Side-chain edits to an antibody Fv against UPF0235 protein AUJ70_05155

The target, the bacterial UPF0235 protein AUJ70_05155: MRIEIKVITKAKKEDVRKVSENSYRIKVAMPPEKGRANKRVVELLSEKFGVKKQNIRIISGETSSRKILEIGAWMI

The starting antibody Fv: VH: QVQLVQSGAEVKKPGSSVKVSCKASGGTLINYDVSWVRQAPGQGLEYLGEVDVDFGKTNYNKKFKGRVTITADKSTSTAYMELSSLRSEDTAVYYCARNPNVPGSDNGFYDYWGQGTMVTVSS VL: DVVMTQSPLSLPVTLGQPASISCRSSQSLLANRGNNMLNWFQQRPGQSPRRLIYKASNRASGVPDRFSGSGSGTDFTLKISRVEAEDVGVYYCMQSLGLTDTFGQGTKLEIK

Predicted structure:
């Protein structure tokens, strides 16, 4: 499954919100530590979808606030 | 090259707690989860839970609900597993193992294991 | 939780002969990009487990090529083409698709 996300950093509260069918807005509290923000985004998505972090991939936009991710098979 | 070195064997009484450490040498754990797995004498392997060493995020096997606490100190490359309210059934060798957790990594799971820590619970 | 079932649980083998161990999962282990999240570990007597195979068929670094893994979905096999004395031990499959990792019961390989 592929989703588009918009990442908002330095948020007061972390959140994963569905905007449309395959689009999410993700708020992370992380400061400007780049690669770690991506790791935190993947952790939040892992929890949201019940999928291991290792089965979530950033396909596009690794350094951008707008990203496309591939999420693996759902936990059965 | 990387080694996971665990704390020594422990003998505990029922109702007490044990805390086992797992320290990386020859490398860091910042890009890894550390998982804890136990093995009772003559038995198979059982997952307890894990911690992301960098962010401290945990996942626990619900079977151990509320009895297991897993933590990490990224500055010392050390993970800890604490098991409380010990019972004789908790007598086992406790292992740590690491999992890469960097997005896009495809190196699989449990690439290195600690040497194991025997915990004996007896009255 | 995903239940992992190994067979046989005891495997006596003549030195130099092939060995085969089956592992079945209660649910498909097929993940994104066609990867099967199934792992094989070897535990020699008195030692920690050692990873042999990850993603069903990828041999871990330092593992001899006489070890191979195959299968997809719910049915998986570990093969040893020619058993050596050092292969004595217990072999475990483990699924890593679900949030709780689960292991098979183990297969004890012995030289008869």
């Amino acid at each position: 499954m592929r989703i588009e996300i918009k990442v908002i950093t330095k948020a007061k509260k972390e959140d994963v919100r569905k905007v449309s069918e395959n689009s999410y807005r993700i708020k992370v509290a992380m400061p400007p530590e780049k690669g770690r923000a991506n790791k935190r985004v993947v952790e939040l998505l892992s929890e949201k979808f019940g999928v291991k972090k290792q089965n979530i991939r950033i396909i596009s936009g690794e350094t951008s606030s707008r990203k496309i991710l591939e999420i693996g098979a759902w936990m059965i | 090259q990387v080694q996971l070195v665990q704390s020594g064997a422990e003998v505990k009484k029922p109702g007490s707690s044990v805390k086992v450490s797992c320290k990386a040498s020859g490398g860091t754990l910042i890009n890894y989860d550390v998982s804890w797995v136990r093995q009772a004498p003559g038995q198979g392997l059982e997952y307890l839970g894990e911690v992301d060493v960098d962010f401290g995020k945990t996942n626990y096997n619900k079977k151990f609900k509320g009895r297991v606490t897993i933590t990490a100190d990224k500055s010392t490359s050390t993970a800890y597993m604490e098991l409380s309210s010990l019972r004789s059934e908790d007598t086992a060798v406790y292992y740590c193992a690491r999992n890469p957790n960097v997005p896009g990594s495809d190196n699989g799971f449990y690439d290195y294991w600690g040497q194991g820590t025997m915990v004996t619970v007896s009255s | 939780d995903v239940v992992m079932t190994q067979s046989p649980l005891s495997l006596p083998v003549t030195l130099g002969q092939p060995a085969s161990i089956s592992c079945r999962s209660s649910q498909s282990l097929l993940a994104n990009r066609g990867n099967n999240m199934l792992n094989w570990f070897q535990q020699r007597p008195g030692q920690s487990p050692r990873r042999l195979i990850y993603k069903a068929s990828n041999r871990a670094s330092g593992v001899p090529d006489r070890f191979s893994g195959s299968g997809s979905g719910t049915d998986f096999t570990l093969k040893i083409s020619r058993v050596e004395a050092e292969d004595v031990g217990v072999y475990y499959c483990m699924q890593s698709l679900g949030l709780t990792d689960t292991f098979g019961q183990g297969t004890k390989l012995e030289i008869k």

The site spans a charged target helix bearing Arg36, Lys39 and Glu43, a loop from Gly50 to Asn55, and strands carrying Arg57 and Glu70. At the start, antibody aspartates meet target Arg36, Lys39, Lys52 and Lys53. Antibody residues are labelled heavy or light, and numbering is sequential along each chain.

All structures and outcomes here are computed predictions about the interface, not measurements. Each step edits the incumbent, the best design so far, and is compared with it.

1. What happens when we change heavy aspartate 54 to methionine and heavy phenylalanine 109 to tyrosine? Prediction: The variant is expected to be a weaker binder, so the start remains the incumbent. Heavy Asp54 forms salt bridges with target Arg36 and Lys39, which neutral methionine cannot do. Heavy Phe109 rests against target Lys52 and Gln54, where an added hydroxyl may fit poorly. The variant cannot be placed reliably on the target, so both explanations are inferences from the old contacts.

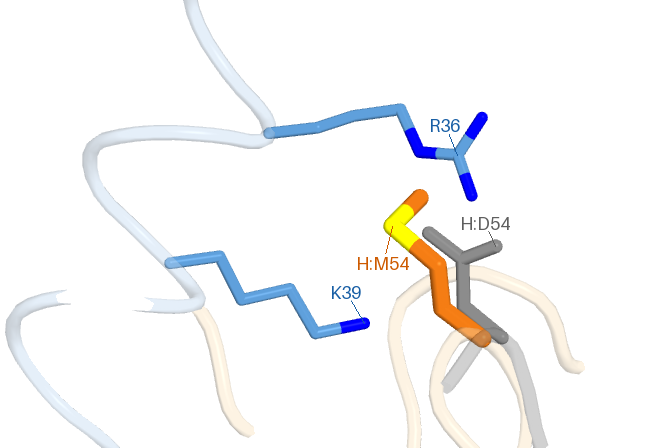
Heavy aspartate 54 to methionine, with the variant laid onto the earlier pose, showing the old side chain in gray, the new in orange, and target Arg36 and Lys39 in blue. These views use one predicted model apiece and draw its polar contacts as dashes; the text follows the consensus of the predictions, so the two can differ.

2. What about heavy aspartate 106 to tyrosine with light glycine 98 to arginine? Prediction: A far stronger binder is expected, and it becomes the incumbent. Heavy Asp106 has no stable partner, whereas the tyrosine lies against target Lys53 and Gln54 and hydrogen-bonds to the Lys53 backbone. Light Arg98 gives up the glycine's backbone bond to target Lys52 and only brushes the surface. Elsewhere, heavy Glu50 gains a salt bridge to target Lys52, light Met37 and Ser96 engage target Asn55, and heavy Ile30 loses its bond to target Lys39. A closer fit around the target loop plausibly explains the gain, though neither edit can claim it alone.

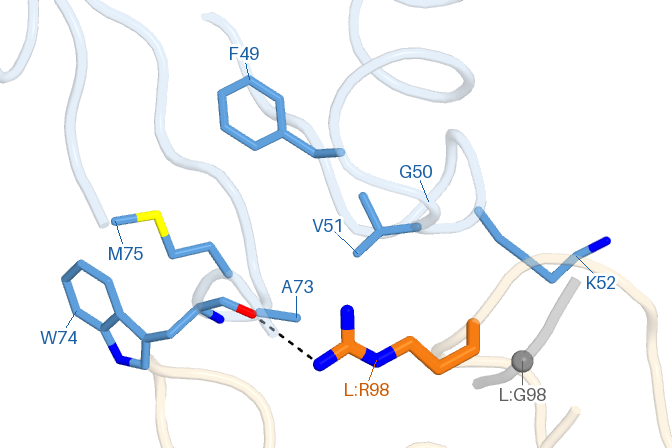
Light glycine 98 to arginine, beside target Phe49 to Lys52 and Ala73 to Met75.

3. How does the design respond to heavy glutamate 50 to tyrosine and light aspartate 101 to leucine? Prediction: It is expected to bind more weakly, and the incumbent stays. Both acids form salt bridges with target Lys52. Their replacements still touch the loop, heavy Tyr50 at target Lys53 and light Leu101 at target Lys52, but that probably cannot make up for the lost charge pairing. The bridge from heavy Lys57 to target Glu47 also disappears.

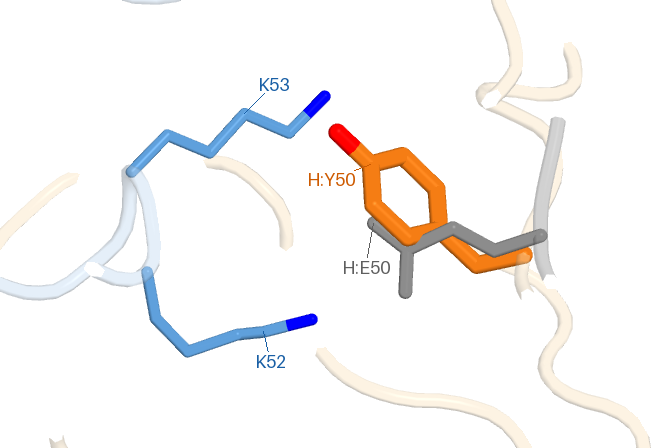
Heavy glutamate 50 to tyrosine, with target Lys52 and Lys53.

4. Suppose we change heavy lysine 57 to tyrosine and heavy tyrosine 106 to glycine: what follows? Prediction: Expected binding is about the same, and neither edit is kept. Heavy Tyr57 trades a salt bridge with target Glu47 for contact with target Arg40, while staying against Glu43. Heavy Gly106 loses the tyrosine's hold on target Lys53 and Gln54. The edits may offset each other, or that tyrosine may matter less than its contacts suggest.

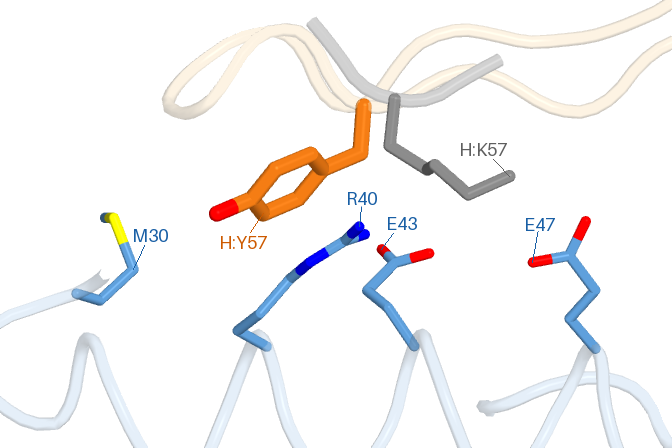
Heavy lysine 57 to tyrosine, near target Met30, Arg40, Glu43 and Glu47.

5. Where do heavy phenylalanine 109 to serine and light lysine 55 to histidine take us? Prediction: To what is expected to be a far weaker binder, so the incumbent stands. Light Lys55 has no lasting contact with the target, while heavy Phe109 lies against target Lys52 and Gln54. Losing the ring is the likelier cause, but the edits come together and the variant's modelled placement is too uncertain to interpret.

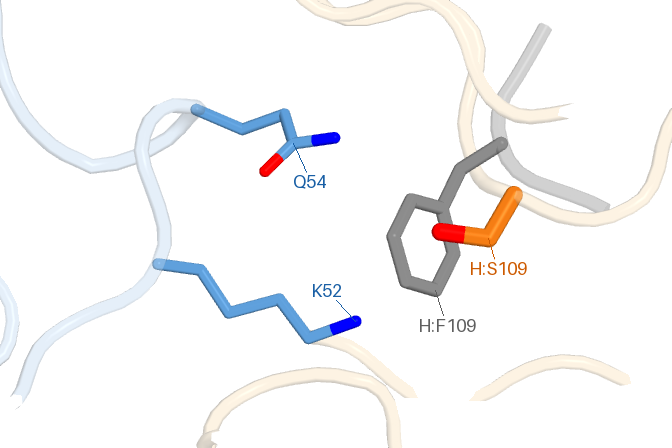
Heavy phenylalanine 109 to serine, with target Lys52 and Gln54.

6. What do you expect from heavy aspartate 33 to glutamate with heavy tyrosine 106 to aspartate? Prediction: Computed binding hardly moves, and the incumbent is retained. Heavy Asp106 only grazes target Gln54 and Asn55. The longer heavy Glu33 keeps the salt bridge to target Lys53, lies along that side chain and hydrogen-bonds to target Gln54, which also gains a backbone bond with heavy Gly104. These additions may compensate for the missing ring.

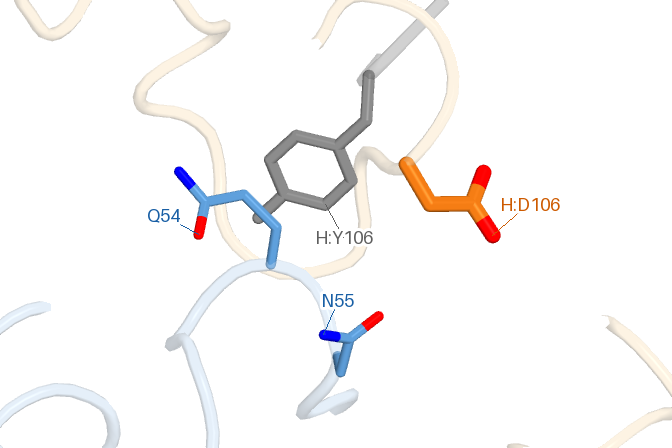
Heavy tyrosine 106 to aspartate, with the old binder laid onto the new pose, near target Gln54 and Asn55.

7. What is the effect of heavy aspartate 33 to asparagine and light asparagine 32 to tyrosine? Prediction: A weaker binder is expected, and both edits are dropped. Uncharged heavy Asn33 scarcely meets target Lys53, so that salt bridge is gone. Light Tyr32 sits against target Glu70 and Gly72 but lacks the asparagine's hydrogen bonds to the backbone of target Ile71 and Gly72. Either loss could outweigh the new contacts from light Arg98 to target Phe49 and Val51.

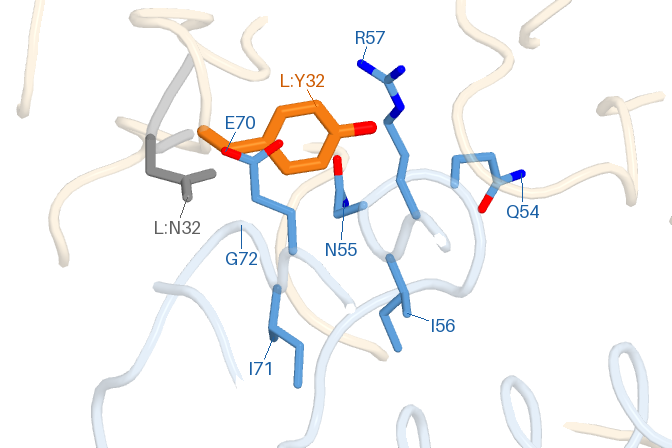
Light asparagine 32 to tyrosine, beside target Gln54 to Arg57 and Glu70 to Gly72.

8. How about light arginine 33 to glycine together with light serine 96 to glycine? Prediction: The pair is expected to weaken binding, leaving the incumbent in place. Removing light Arg33 ends a possible repulsion from target Arg57, but also sacrifices packing there and a salt bridge to target Glu70. Light Gly96 loses the serine's main-chain bonds to target Gln54 and Asn55. Glycine has the same main-chain groups, so their disengagement may reflect a looser antibody loop.

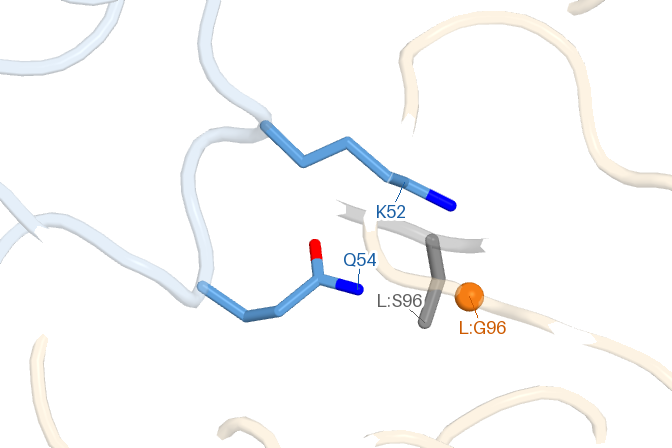
Light serine 96 to glycine, with target Lys52 and Gln54.

9. What comes of light serine 96 to threonine and light aspartate 101 to serine? Prediction: The variant is expected to bind about as well as the incumbent, which stays. Light Thr96 keeps the backbone bond to target Asn55 and leans on target Lys52. Light Ser101 replaces a salt bridge to that lysine with a hydrogen bond, and the backbone of light Leu99 bonds to it too. A polar partner may suffice here while heavy Glu50 remains, unlike in step 3.

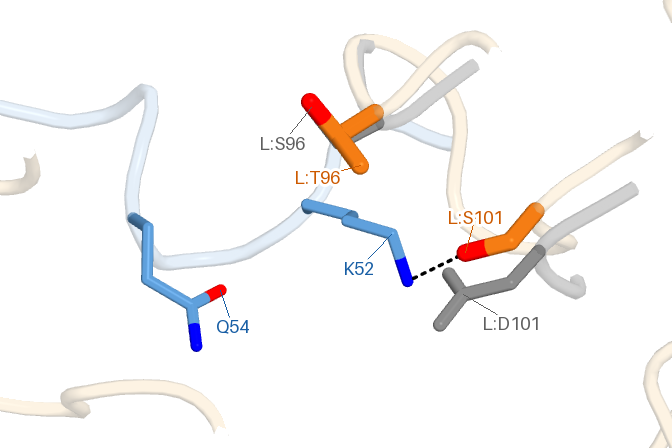
Light serine 96 to threonine and light aspartate 101 to serine, with target Lys52 and Gln54.

10. What if heavy tyrosine 106 to aspartate accompanies heavy phenylalanine 109 to glycine? Prediction: This is expected to be a weaker binder and is set aside. The two rings cover target Lys52, Lys53 and Gln54 between them, and neither replacement keeps a stable contact. Uncovering that stretch probably accounts for the decline, although light Arg33 also loses its bridge to target Glu70.

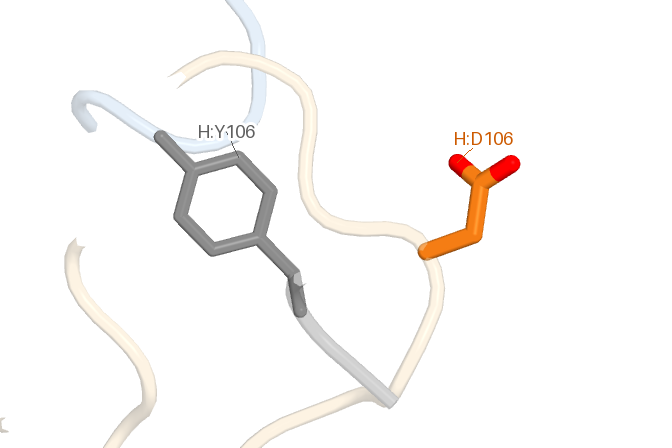
Heavy tyrosine 106 to aspartate, with the old binder laid onto the new pose and no target residue close enough to draw.

11. How do heavy phenylalanine 55 to serine and light arginine 33 to tyrosine fare? Prediction: Together they give what is expected to be a stronger binder, the new incumbent. Heavy Phe55 lies against target Met30, Arg36, Lys39 and Arg40, whereas the serine hydrogen-bonds to target Glu43. Light Tyr33 stays against target Arg57 and exchanges the salt bridge with target Glu70 for a hydrogen bond. A small polar group may suit the charged helix, and the tyrosine may relieve repulsion while keeping contacts that glycine loses in step 8. Their shares cannot be separated.

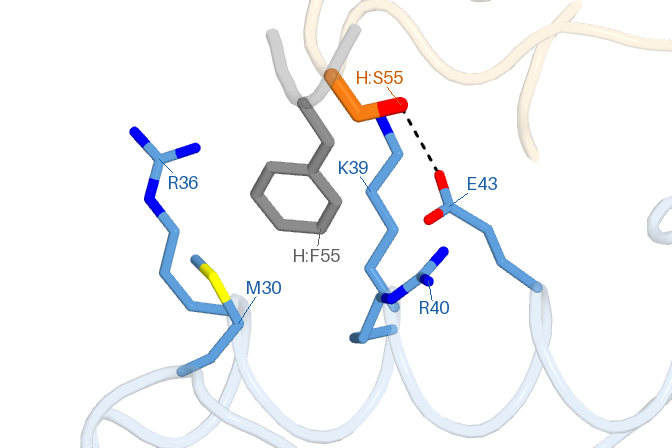
Heavy phenylalanine 55 to serine, among target Met30, Arg36, Lys39, Arg40 and Glu43.

12. What follows from heavy asparagine 101 to serine and heavy valine 102 to lysine? Prediction: A stronger binder is expected, and it takes over as incumbent. Both positions only skim the target around Gln54, before and after, so their own contacts do not explain the result. Heavy Pro103 and Tyr106 gain packing against target Gln54, which hints at an indirect effect on the antibody loop's shape.

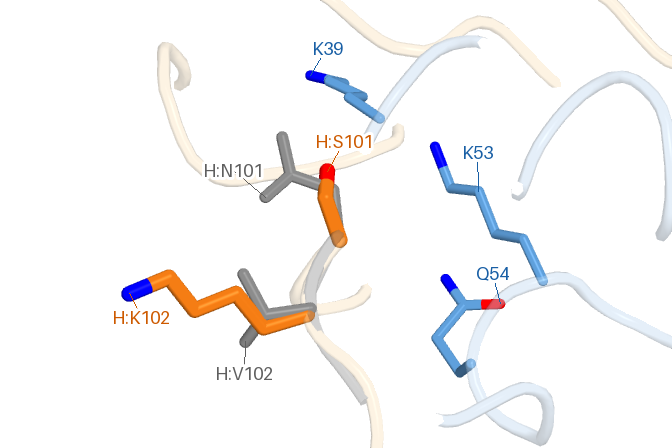
Heavy asparagine 101 to serine and heavy valine 102 to lysine, near target Lys39, Lys53 and Gln54.

13. What happens with heavy aspartate 33 to asparagine and light leucine 97 to histidine? Prediction: Binding is expected to be far weaker, and the incumbent holds. Heavy Asn33 offers target Lys53 a hydrogen bond in place of a salt bridge and drops the bond to target Gln54. Light Leu97 nestles against target Asn55 and Ala73 while its backbone bonds to target Lys52 and Asn55, but histidine makes only glancing contact. Light Ser96 also releases target Asn55, suggesting that the leucine helps position this stretch of backbone.

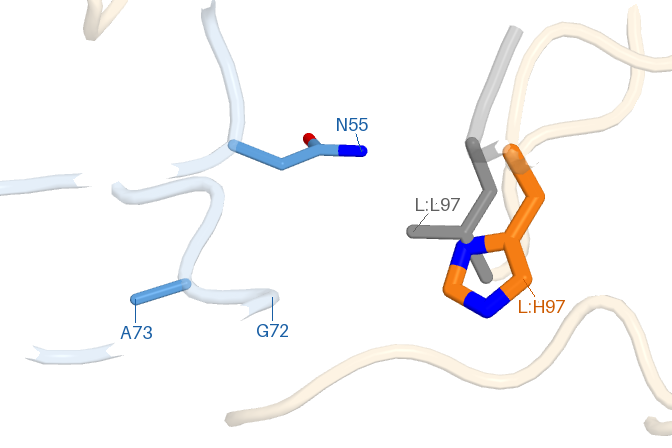
Light leucine 97 to histidine, with target Asn55, Gly72 and Ala73.

14. Where do heavy serine 101 to lysine and heavy tyrosine 106 to aspartate lead? Prediction: The result is expected to be a weaker binder, so neither edit is carried forward. Heavy Lys101 brings a positive charge close to target Lys39. Heavy Asp106 forfeits the tyrosine's contacts with target Gln54 and Asn55, and light Tyr33 loses its bond to target Glu70. Repulsion and an uncompensated loss of the ring may both contribute.

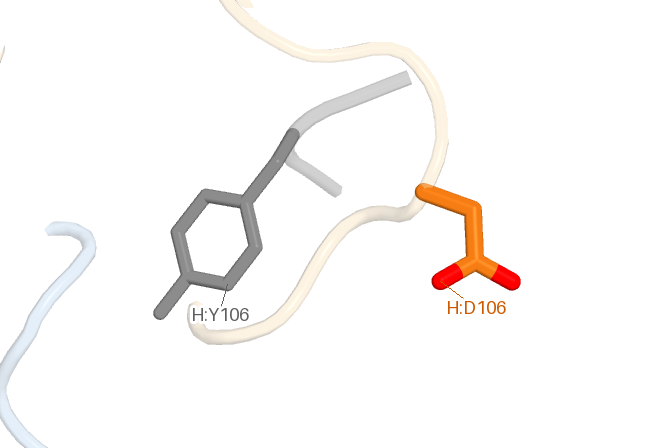
Heavy tyrosine 106 to aspartate, with the old binder overlaid on the new pose and no target residue near enough to show.

15. What should we expect of heavy aspartate 52 to tryptophan and light arginine 98 to tyrosine? Prediction: Weaker binding is expected, and the incumbent is unchanged. Heavy Asp52 bridges target Lys39 and Lys53, despite sitting near the like charge of target Glu43. Tryptophan rests against target Glu43 and Lys53 but cannot pair with a charge in that way. Light Tyr98 settles against target Val51, where the arginine makes only faint contact, so the lost bridges seem the likelier cause.

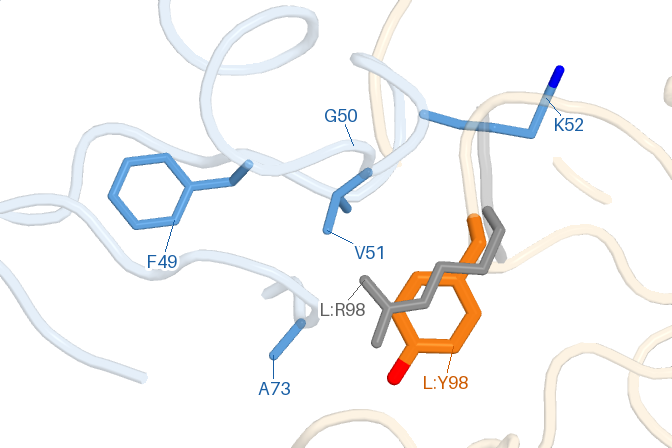
Light arginine 98 to tyrosine, beside target Phe49 to Lys52 and Ala73.

The best design overall is the incumbent from step 12. It is expected to be a far stronger binder than the start, and its interface is modelled with confidence. It carries heavy Ser55, Ser101, Lys102 and Tyr106, with light Tyr33 and Arg98.

Its sequence: VH: QVQLVQSGAEVKKPGSSVKVSCKASGGTLINYDVSWVRQAPGQGLEYLGEVDVDSGKTNYNKKFKGRVTITADKSTSTAYMELSSLRSEDTAVYYCARNPSKPGSYNGFYDYWGQGTMVTVSS VL: DVVMTQSPLSLPVTLGQPASISCRSSQSLLANYGNNMLNWFQQRPGQSPRRLIYKASNRASGVPDRFSGSGSGTDFTLKISRVEAEDVGVYYCMQSLRLTDTFGQGTKLEIK

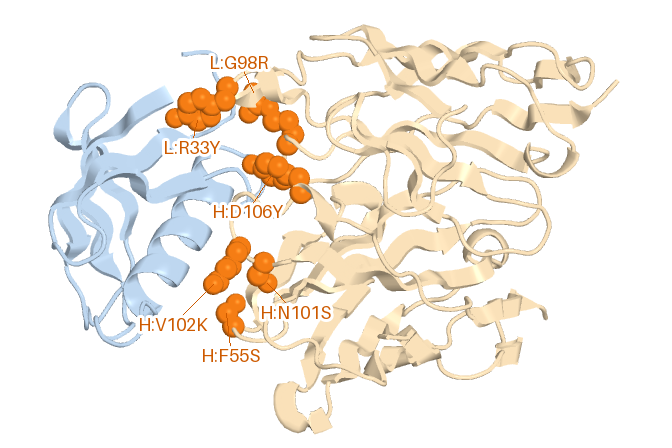
The whole final complex, with the target in pale blue, the binder in pale orange and the side chains that differ from the start as orange spheres.

What, then, does this target want from a binder? Every step pairs two edits, so lessons about single positions are inferences. The predictions favor acids facing the target's lysines: heavy Asp33 or Glu33 at Lys53, heavy Asp52 between Lys39 and Lys53, heavy Asp54 at Lys39, and heavy Glu50 at Lys52, supported by an acidic or small polar residue at light 101.

Along the target loop from Lys52 to Asn55, they favor phenylalanine at heavy 109, leucine at light 97, and serine or threonine at light 96, with the backbone hydrogen bonds intact. Tyrosine suits heavy 106, though its loss is tolerated in some pairings. At the edges, they favor the combination of neutral hydrogen-bonding side chains, heavy Ser55 toward target Glu43 and light Tyr33 toward target Glu70. They disfavor replacing the lysine-facing acids with bulky uncharged residues, neutralizing heavy 33, trimming heavy Phe109 or the light-chain contact residues to glycine, and placing a positive charge beside target Lys39.